# Reshaping a nanobody against a PTS sugar transporter subunit IIA

A histidine on a β-strand marks this binding site on subunit IIA of a PTS sugar transporter from Lachnospiraceae. The surrounding helices and loops mix hydrophobic side chains with charges of both signs.

Target sequence: MNLSEIFNENAIAVDIPADSKMKALEYLTDLLYKDQAIGDESEFLKDVLIREGEGQTGIGDGIAIPHGKSGTVRKDCIAFGKLKQPVTWESVDGKPVSVIFLFAVNKTTDADNHLRMMAMVARSLADEEICRRIKEVATKEDVFAVINEITAAMGIPAVN

Starting nanobody: QVQLQESGGGLVQAGGSLRLSCAASGTLDGIYARGWYRQAPGKEREFVATIASSGRTRYADSVKGRFTISRDNAKNTVYLQMNSLKPEDTAVYYCAVITLEEEDSLLLKFYWGQGTQVTVSS

The predicted pose of the binder on its target:
């Protein structure tokens, strides 16, 4: 089991010019569509917004972990986005969000390993050093470096 | 389900101190953070402080340097030491537990106490 099963280079973007929560989610949904991880952008975005209505996804320090549990998901995965500027987002600390981990999960997924790995990623974002580094990323390579650090902290082998 | 019991609120003069406590009972897997929020009359509930499962603390800018969150895991209790209190700190203070539940596909859920009044007089 390794992190490459849920992260890939094509679903990672920095300097996203979105100026609202909705535009940020649309941008990341488009990345997933272009990566063929989802089959329908509108259906997936609708499912993400349903889950946004069930609880807060801003976990603090400018980071959010929105997610869509959707029948249009072809591959369980995480899209990563860093915005050029923070946007308003319901967060545990009341601060705006600039870093987003958008989780895509199929409605019929019985693969506990993928959900557990995604939860481990979410929990690692409570670590102060990881949070500091992820907020400072400027390139896709920087993002992978932080993701590999997350994996090492959890005892998951790094992706070669 | 978790049950939360706040204590320690009251009336205090500006510049004074109070210590809030929040005992949790019951069993709840997936605790992500515990913390304190407050709500002044006519305002929305706002973040004050959290302590993550890792022990990392976070504070609102308005209380940083004056308030300290801590915990006693053996008693399943979190504390908020409030020093140098200002009239602006007057509010109902709510204890919170925040969970990240894997069964609900990474949904953050808040469990709230009933609140304890803090009144800071000038």
């Amino acid at each position: 089991m390794n992190l490459s099963e849920i992260f890939n280079e094509n679903a990672i973007a920095v300097d996203i010019p979105a100026d609202s929560k909705m535009k940020a989610l649309e941008y990341l949904t488009d990345l997933l569509y272009k990566d063929q991880a989802i089959g329908d952008e509108s259906e997936f975005l609708k499912d993400v917004l349903i889950r946004e209505g069930e609880g807060q996804t801003g976990i603090g320090d400018g980071i959010a972990i929105p997610h869509g549990k959707s029948g249009t998901v072809r591959k369980d995965c995480i899209a990563f986005g860093k915005l050029k500027q923070p946007v308003t987002w319901e967060s545990v600390d009341g601060k705006p969000v600039s870093v987003i981990f958008l989780f895509a999960v199929n409605k019929t997924t019985d693969a506990d390993n993928h959900l557990r790995m995604m939860a481990m990623v979410a929990r690692s974002l409570a670590d102060e050093e990881i949070c500091r580094r992820i907020k400072e990323v400027a390139t896709k390579e920087d993002v992978f470096a932080v993701i590999n650090e997350i994996t090492a902290a959890m005892g998951i082998p790094a992706v070669n | 389900q978790v049950q939360l019991q706040e204590s320690g609120g009251g009336l205090v003069q500006a510049g004074g101190s109070l210590r809030l406590s929040c005992a949790a009972s019951g069993t709840l897997d997936g605790i992500y953070a515990r913390g304190w929020y407050r709500q002044a009359p006519g305002k929305e509930r706002e973040f004050v402080a959290t302590i993550a499962s890792s022990g990392r603390t976070r504070y609102a800018d308005s209380v940083k340097g004056r308030f300290t969150i801590s915990r006693d895991n053996a008693k399943n209790t979190v504390y908020l030491q409030m020093n140098s209190l200002k009239p602006e700190d007057t509010a109902v203070y709510y204890c919170a537990v925040i969970t990240l539940e894997e069964e609900d596909s990474l949904l953050l859920k808040f469990y709230w106490g009933q609140g304890t009044q803090v009144t800071v007089s000038s």

Numbering runs sequentially along each chain, without an antibody scheme. All structures and outcomes here were computed, not measured in an assay.

At the start, the binder's CDR3 made most of the contacts, laying hydrophobic side chains against target Ile59, Val92 and the helix around Ala119. CDR1 reached target Ile59 and Ala126, CDR2 paired arginines with target Asp61, and the framework met target Val92 and Asp93. Each trial made replacements in the best binder so far, called the parent.

## Trial 1: Arg58Asn

In the Arg58Asn variant, the binder's predicted hold on the target was stronger. This CDR2 position traded a salt bridge with target Asp61 for hydrogen bonds to target Asp93 and Lys95, and the backbone of binder Tyr59 also bonded to that lysine. A neutral amide may suit this mixed-charge loop better than arginine does. The variant became the parent.

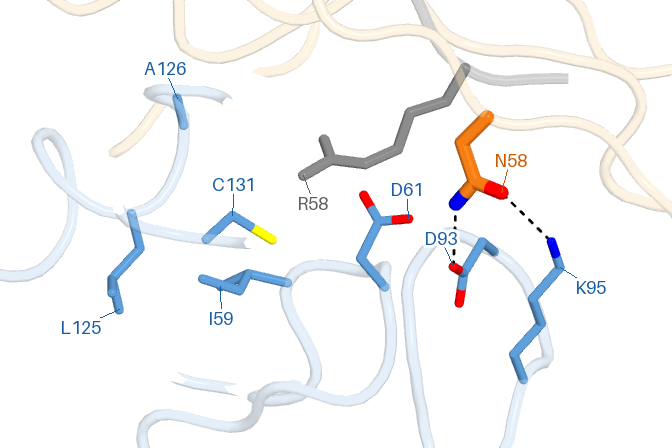
Arg58Asn, with the old side chain gray, the new one orange, and target residues including Asp61, Asp93 and Lys95 blue. In every panel, a dashed line is a polar contact in that particular model; the text follows the consensus of the predictions, so the two can differ.

## Trial 2: Ile31Pro and Phe110Tyr

According to the prediction, Ile31Pro with Phe110Tyr made the binder far worse at holding the target. In CDR1, proline lost isoleucine's faint contact with target Arg123. In CDR3, Tyr110 stayed against target Val92 and added a hydrogen bond to target Gln56, while binder Asn58 switched a bond from target Asp93 to Asp61. Proline may have distorted CDR1, but neither replacement was tested alone. Both were dropped.

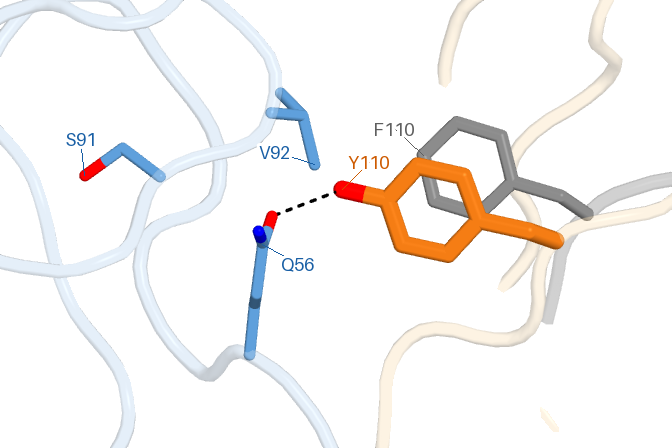
Phe110Tyr with target Gln56, Ser91 and Val92.

## Trial 3: Tyr32Ile

In this model, Tyr32Ile appeared to leave the binder worse at binding the target. The CDR1 tyrosine had touched both Ile59 and Ala126 of the target, whereas isoleucine reached only Ile59. The shorter side chain probably could not span the gap between loop and helix, and contacts gained elsewhere did not compensate. The parent kept Tyr32.

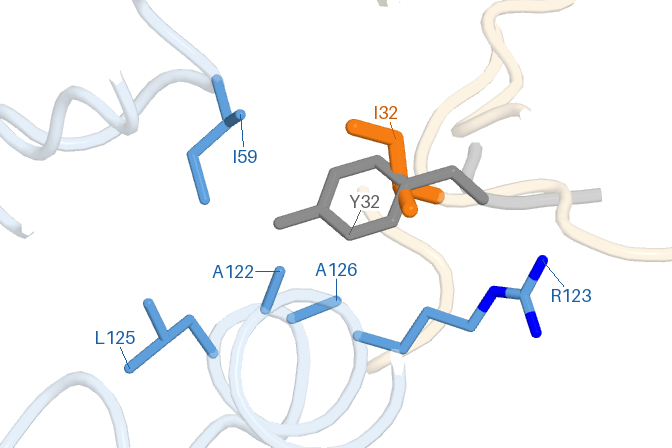
Tyr32Ile with target Ile59, Ala122 and Ala126.

## Trial 4: Gly30Asp, Glu102Leu and Leu107Arg

Carrying Gly30Asp, Glu102Leu and Leu107Arg, the binder was predicted to bind more readily. In CDR3, position 102 moved from target Ala119 to Leu115 and Arg116. Binder Arg107 formed a salt bridge with target Glu54 while remaining against target Arg51, despite their like charges. In CDR1, Asp30 lost glycine's backbone hydrogen bond to target Arg123. The salt bridge and hydrophobic packing are plausible contributors, though their effects cannot be separated. All three replacements were carried forward.

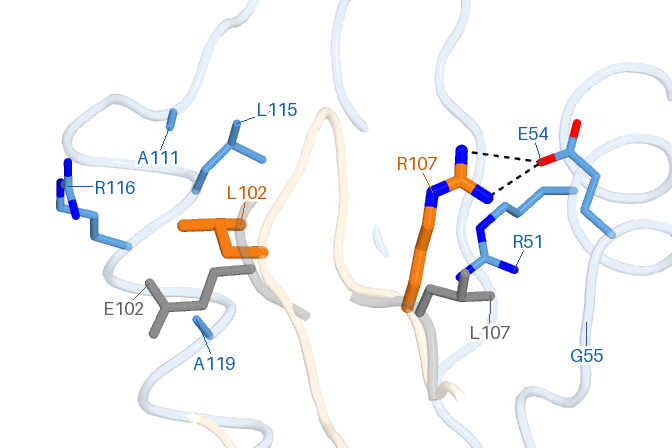
Leu107Arg and Glu102Leu with target Arg51, Glu54, Leu115 and Arg116.

## Trial 5: Tyr59Ser

Under Tyr59Ser, predicted binding was essentially unaffected. The backbone hydrogen bond from this CDR2 position to target Lys95 faded to a marginal contact, suggesting that neither the bond nor the ring contributed much. The parent was retained.

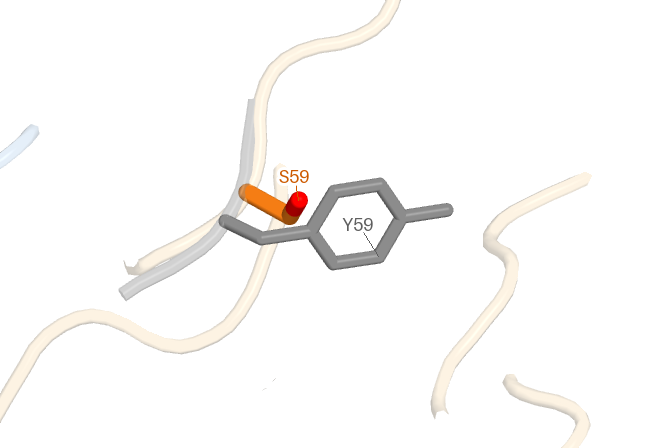
Tyr59Ser, with no target residue close enough to draw.

## Trial 6: Leu108Ile

In the Leu108Ile variant, the binder's modelled hold was stronger. This CDR3 residue kept its contacts with target Thr57 and Ile59 and now reached Val92 too. Elsewhere, binder Tyr32 gained packing and a hydrogen bond with target Leu125, while binder Leu106 left target Phe103. Leucine and isoleucine are isomers, so the benefit probably came from shape, with branching nearer the backbone fitting better between the target's loops. Ile108 joined the parent.

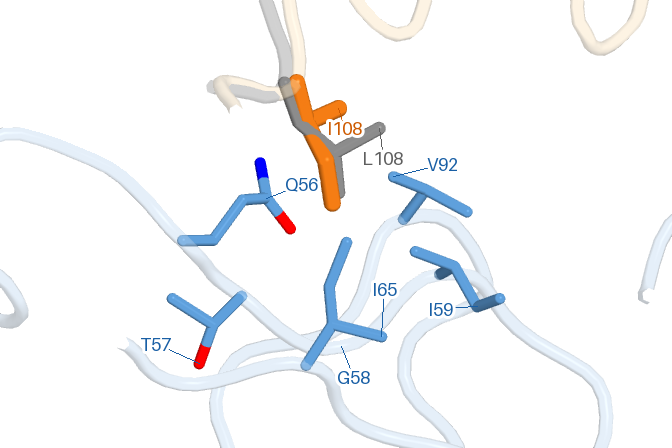
Leu108Ile with target Thr57, Ile59 and Val92.

## Trial 7: Tyr59Asp and Asp104Tyr

According to the prediction, Tyr59Asp with Asp104Tyr made the binder much worse at holding the target. Binder Asp59 preserved the backbone bond to target Lys95, but Tyr104 in CDR3 lost the one to target Lys69. Binder Ser105 also left target His67, and binder Tyr32 lost its bond to target Leu125. A bulky ring may have unsettled CDR3, although the new charge at position 59 could also have mattered. Neither was kept.

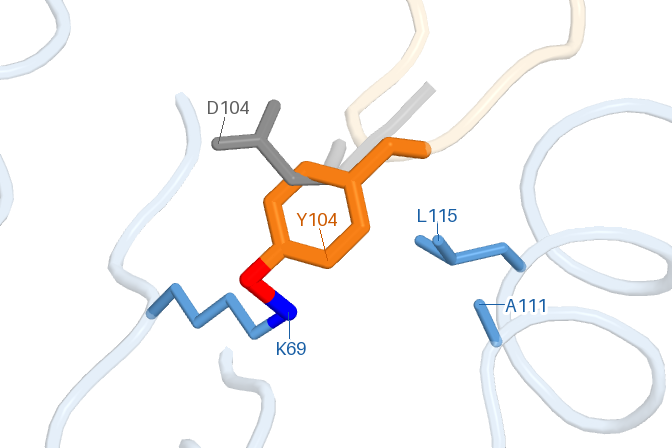
Asp104Tyr with target Lys69, Ala111 and Leu115.

## Trial 8: Ser53Gly

In this model, Ser53Gly appeared to leave the binder no better or worse at binding. The CDR2 serine had only grazed target Ala126, so there was probably little to lose. Glycine made no lasting contact, though binder Ser54 now met target Asp127. The parent stood.

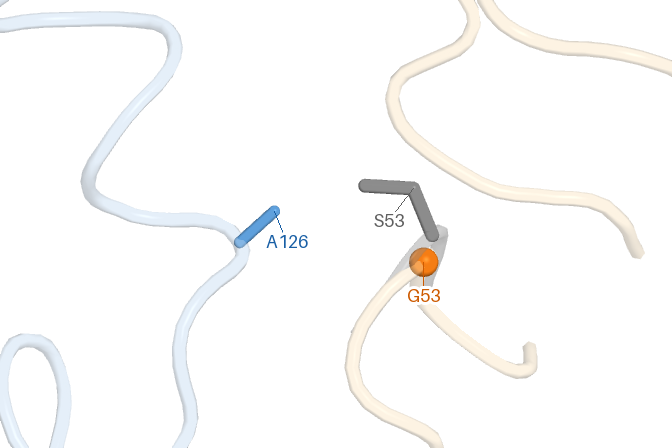
Ser53Gly with target Ala126.

## Trial 9: Tyr32Phe, Ser54Asn and Ile98Asn

With Tyr32Phe, Ser54Asn and Ile98Asn, the binder was expected to bind far less readily. Its pose shifted, and binder Phe32 lay against target Ala122 in place of Ile59, Leu125 and Ala126. In CDR2, Asn54 kept the bond to the backbone of target Ala126, but Asn98 in CDR3 scarcely reached target Val92. Losing the tyrosine hydroxyl or putting a polar amide at a hydrophobic contact could each have hurt. All three were discarded.

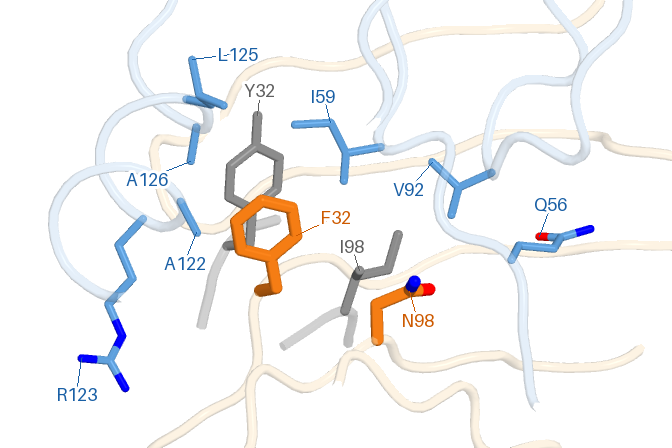
Tyr32Phe and Ile98Asn with target Ile59, Val92, Ala122 and Leu125.

## Trial 10: Tyr32Phe and Leu102Lys

Under Tyr32Phe and Leu102Lys, computed binding was far worse. Binder Phe32 retained target Ile59 and Ala126 but lost both packing and the hydrogen bond with target Leu125. Binder Leu102 had rested against target Ala111, Leu115 and Arg116, whereas lysine only brushed that region. A positive charge near target Arg116 is plausibly unfavorable, though the missing hydroxyl may share the blame. The parent was unchanged.

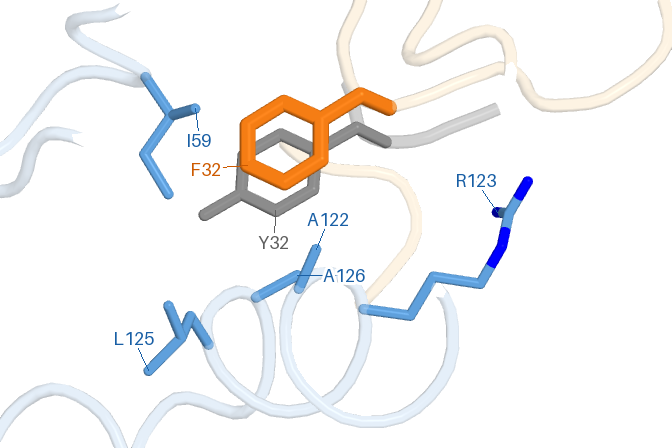
Tyr32Phe with target Ile59, Leu125 and Ala126.

## Trial 11: Ser53Trp and Ser105Thr

In the variant with Ser53Trp and Ser105Thr, the predicted hold was stronger. Where serine had made little contact, binder Trp53 lay against target Arg123 and Ala126 and hydrogen-bonded to the arginine's backbone. In CDR3, Thr105 kept the bond to target Arg51 and the contact with His67, and added Lys69. Both larger side chains may have filled unused space, outweighing binder Tyr32's lost contacts with target Leu125. Both entered the parent.

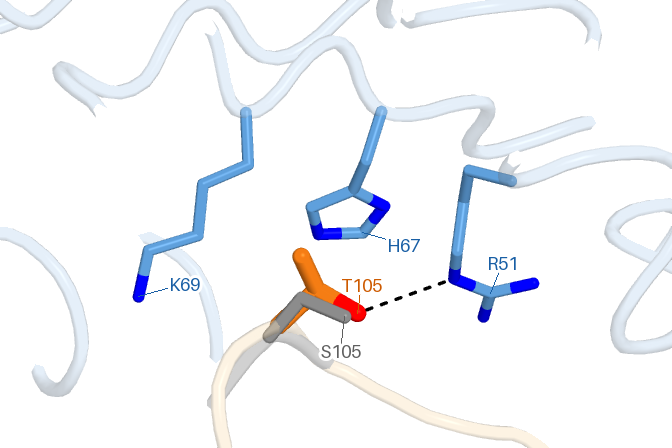
Ser105Thr with target Arg51, His67 and Lys69.

## Trial 12: Asp30Asn, Tyr32Phe and Trp53Pro

According to the prediction, Asp30Asn, Tyr32Phe and Trp53Pro together made the binder worse at holding the target. Binder Asn30 gained a hydrogen bond to target Arg123, and binder Phe32 added contacts with target Ile59 and Leu125. Proline, however, kept none of tryptophan's interactions, a loss that may have outweighed the new CDR1 contacts. The variant was set aside.

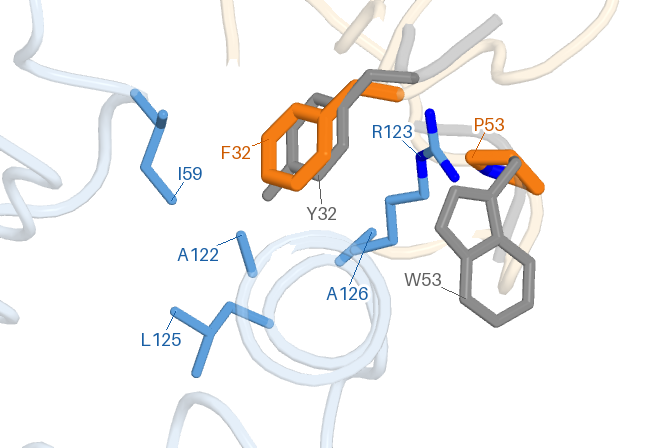
Tyr32Phe and Trp53Pro with target Ile59, Arg123, Leu125 and Ala126.

## Trial 13: Tyr59Asn

In this model, Tyr59Asn appeared to leave binding about the same. The backbone hydrogen bond to target Lys95 persisted, and binder Tyr32 gained a bond to the backbone of target Ala126. As with serine, the result suggested that the ring at binder position 59 was dispensable. The parent kept its tyrosine.

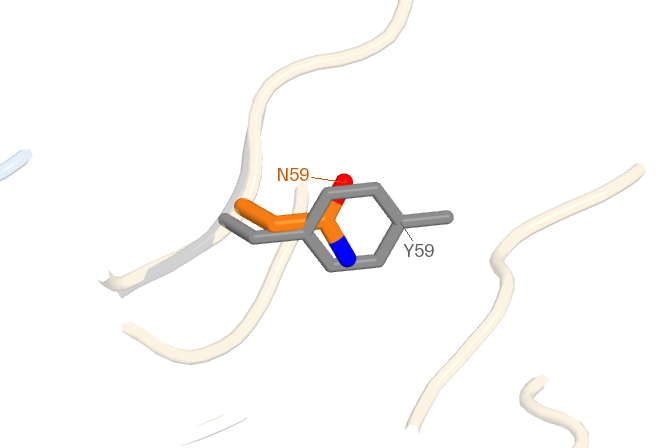
Tyr59Asn, with no target residue near enough to show.

## Trial 14: Asp104Glu and Ile108Ser

Bearing Asp104Glu and Ile108Ser, the binder was predicted to bind much less readily. Binder Glu104 preserved both the charge and the backbone bond to target Lys69. Binder Ser108 exchanged packing against target Thr57, Ile59 and Val92 for a hydrogen bond to the backbone of target Gln56. Uncovering that hydrophobic patch is the likelier cause, although it was not isolated. Neither replacement was kept.

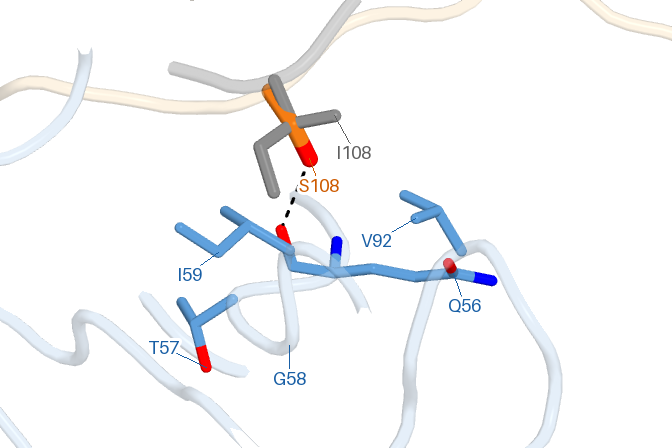
Ile108Ser with target Gln56, Thr57, Ile59 and Val92.

## Trial 15: Tyr32Asp

Under Tyr32Asp, modelled binding was far worse. Tyrosine had leaned on target Arg123 and Ala126, but aspartate found no stable partner, even with that arginine nearby. Binder Trp53 also lost its grip on target Arg123, and binder Tyr59 its bond to target Lys95. The ring may therefore have supported CDR2 as well as making its own contacts. The replacement was dropped.

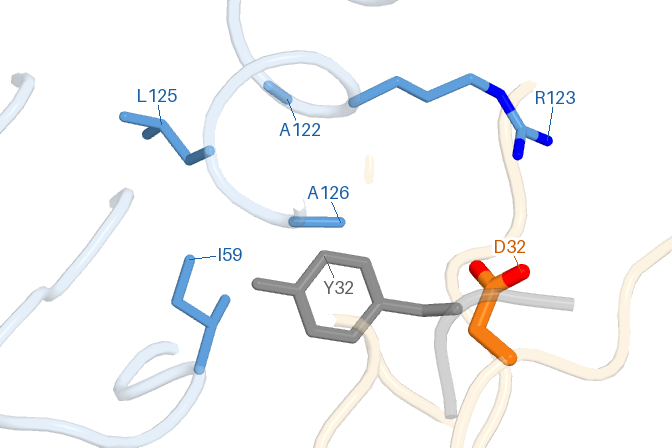
Tyr32Asp with target Ile59, Arg123 and Ala126.

## The final design

The best design was the variant from trial 11, predicted to bind far better than the start. It carried Gly30Asp, Ser53Trp, Arg58Asn, Glu102Leu, Ser105Thr, Leu107Arg and Leu108Ile.

Final sequence: QVQLQESGGGLVQAGGSLRLSCAASGTLDDIYARGWYRQAPGKEREFVATIAWSGRTNYADSVKGRFTISRDNAKNTVYLQMNSLKPEDTAVYYCAVITLELEDTLRIKFYWGQGTQVTVSS

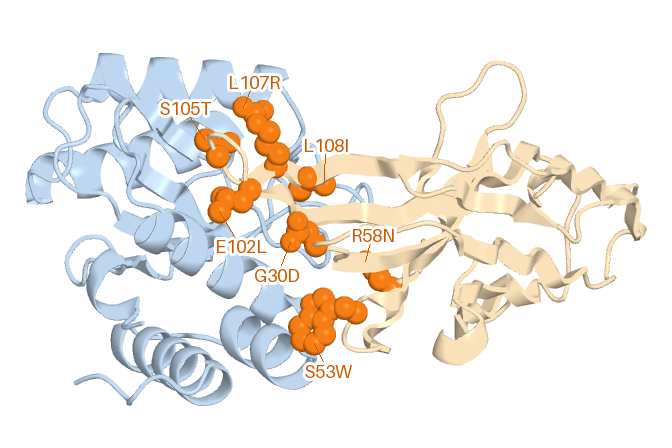
The final complex, with the target pale blue, the binder pale orange, and side chains that differ from the start as orange spheres.

## What this target wants from a binder

The predictions favor hydrophobic cover for target Ile59 and Val92, with isoleucine preferred to leucine at binder position 108. They also favor tyrosine at binder position 32, beside target Ala126, and asparagine at 58, facing target Asp93 and Lys95. Single replacements support these three choices.

Combined replacements suggest further preferences in the binder: a large aromatic at 53 against target Arg123, leucine at 102 against target Leu115, threonine at 105 beside target His67, and arginine at 107 opposite target Glu54. Binder Ile98, Asp104 and Phe110 appear worth keeping, while position 59 tolerated serine and asparagine.

The predictions disfavor isoleucine and especially aspartate at binder position 32. Less certainly, because each came with other changes, they argue against phenylalanine there, proline at 31 or 53, small polar residues at 98 or 108, lysine at 102 and tyrosine at 104. A new hydrogen bond was no guarantee of better predicted binding, particularly when close packing was lost along the way.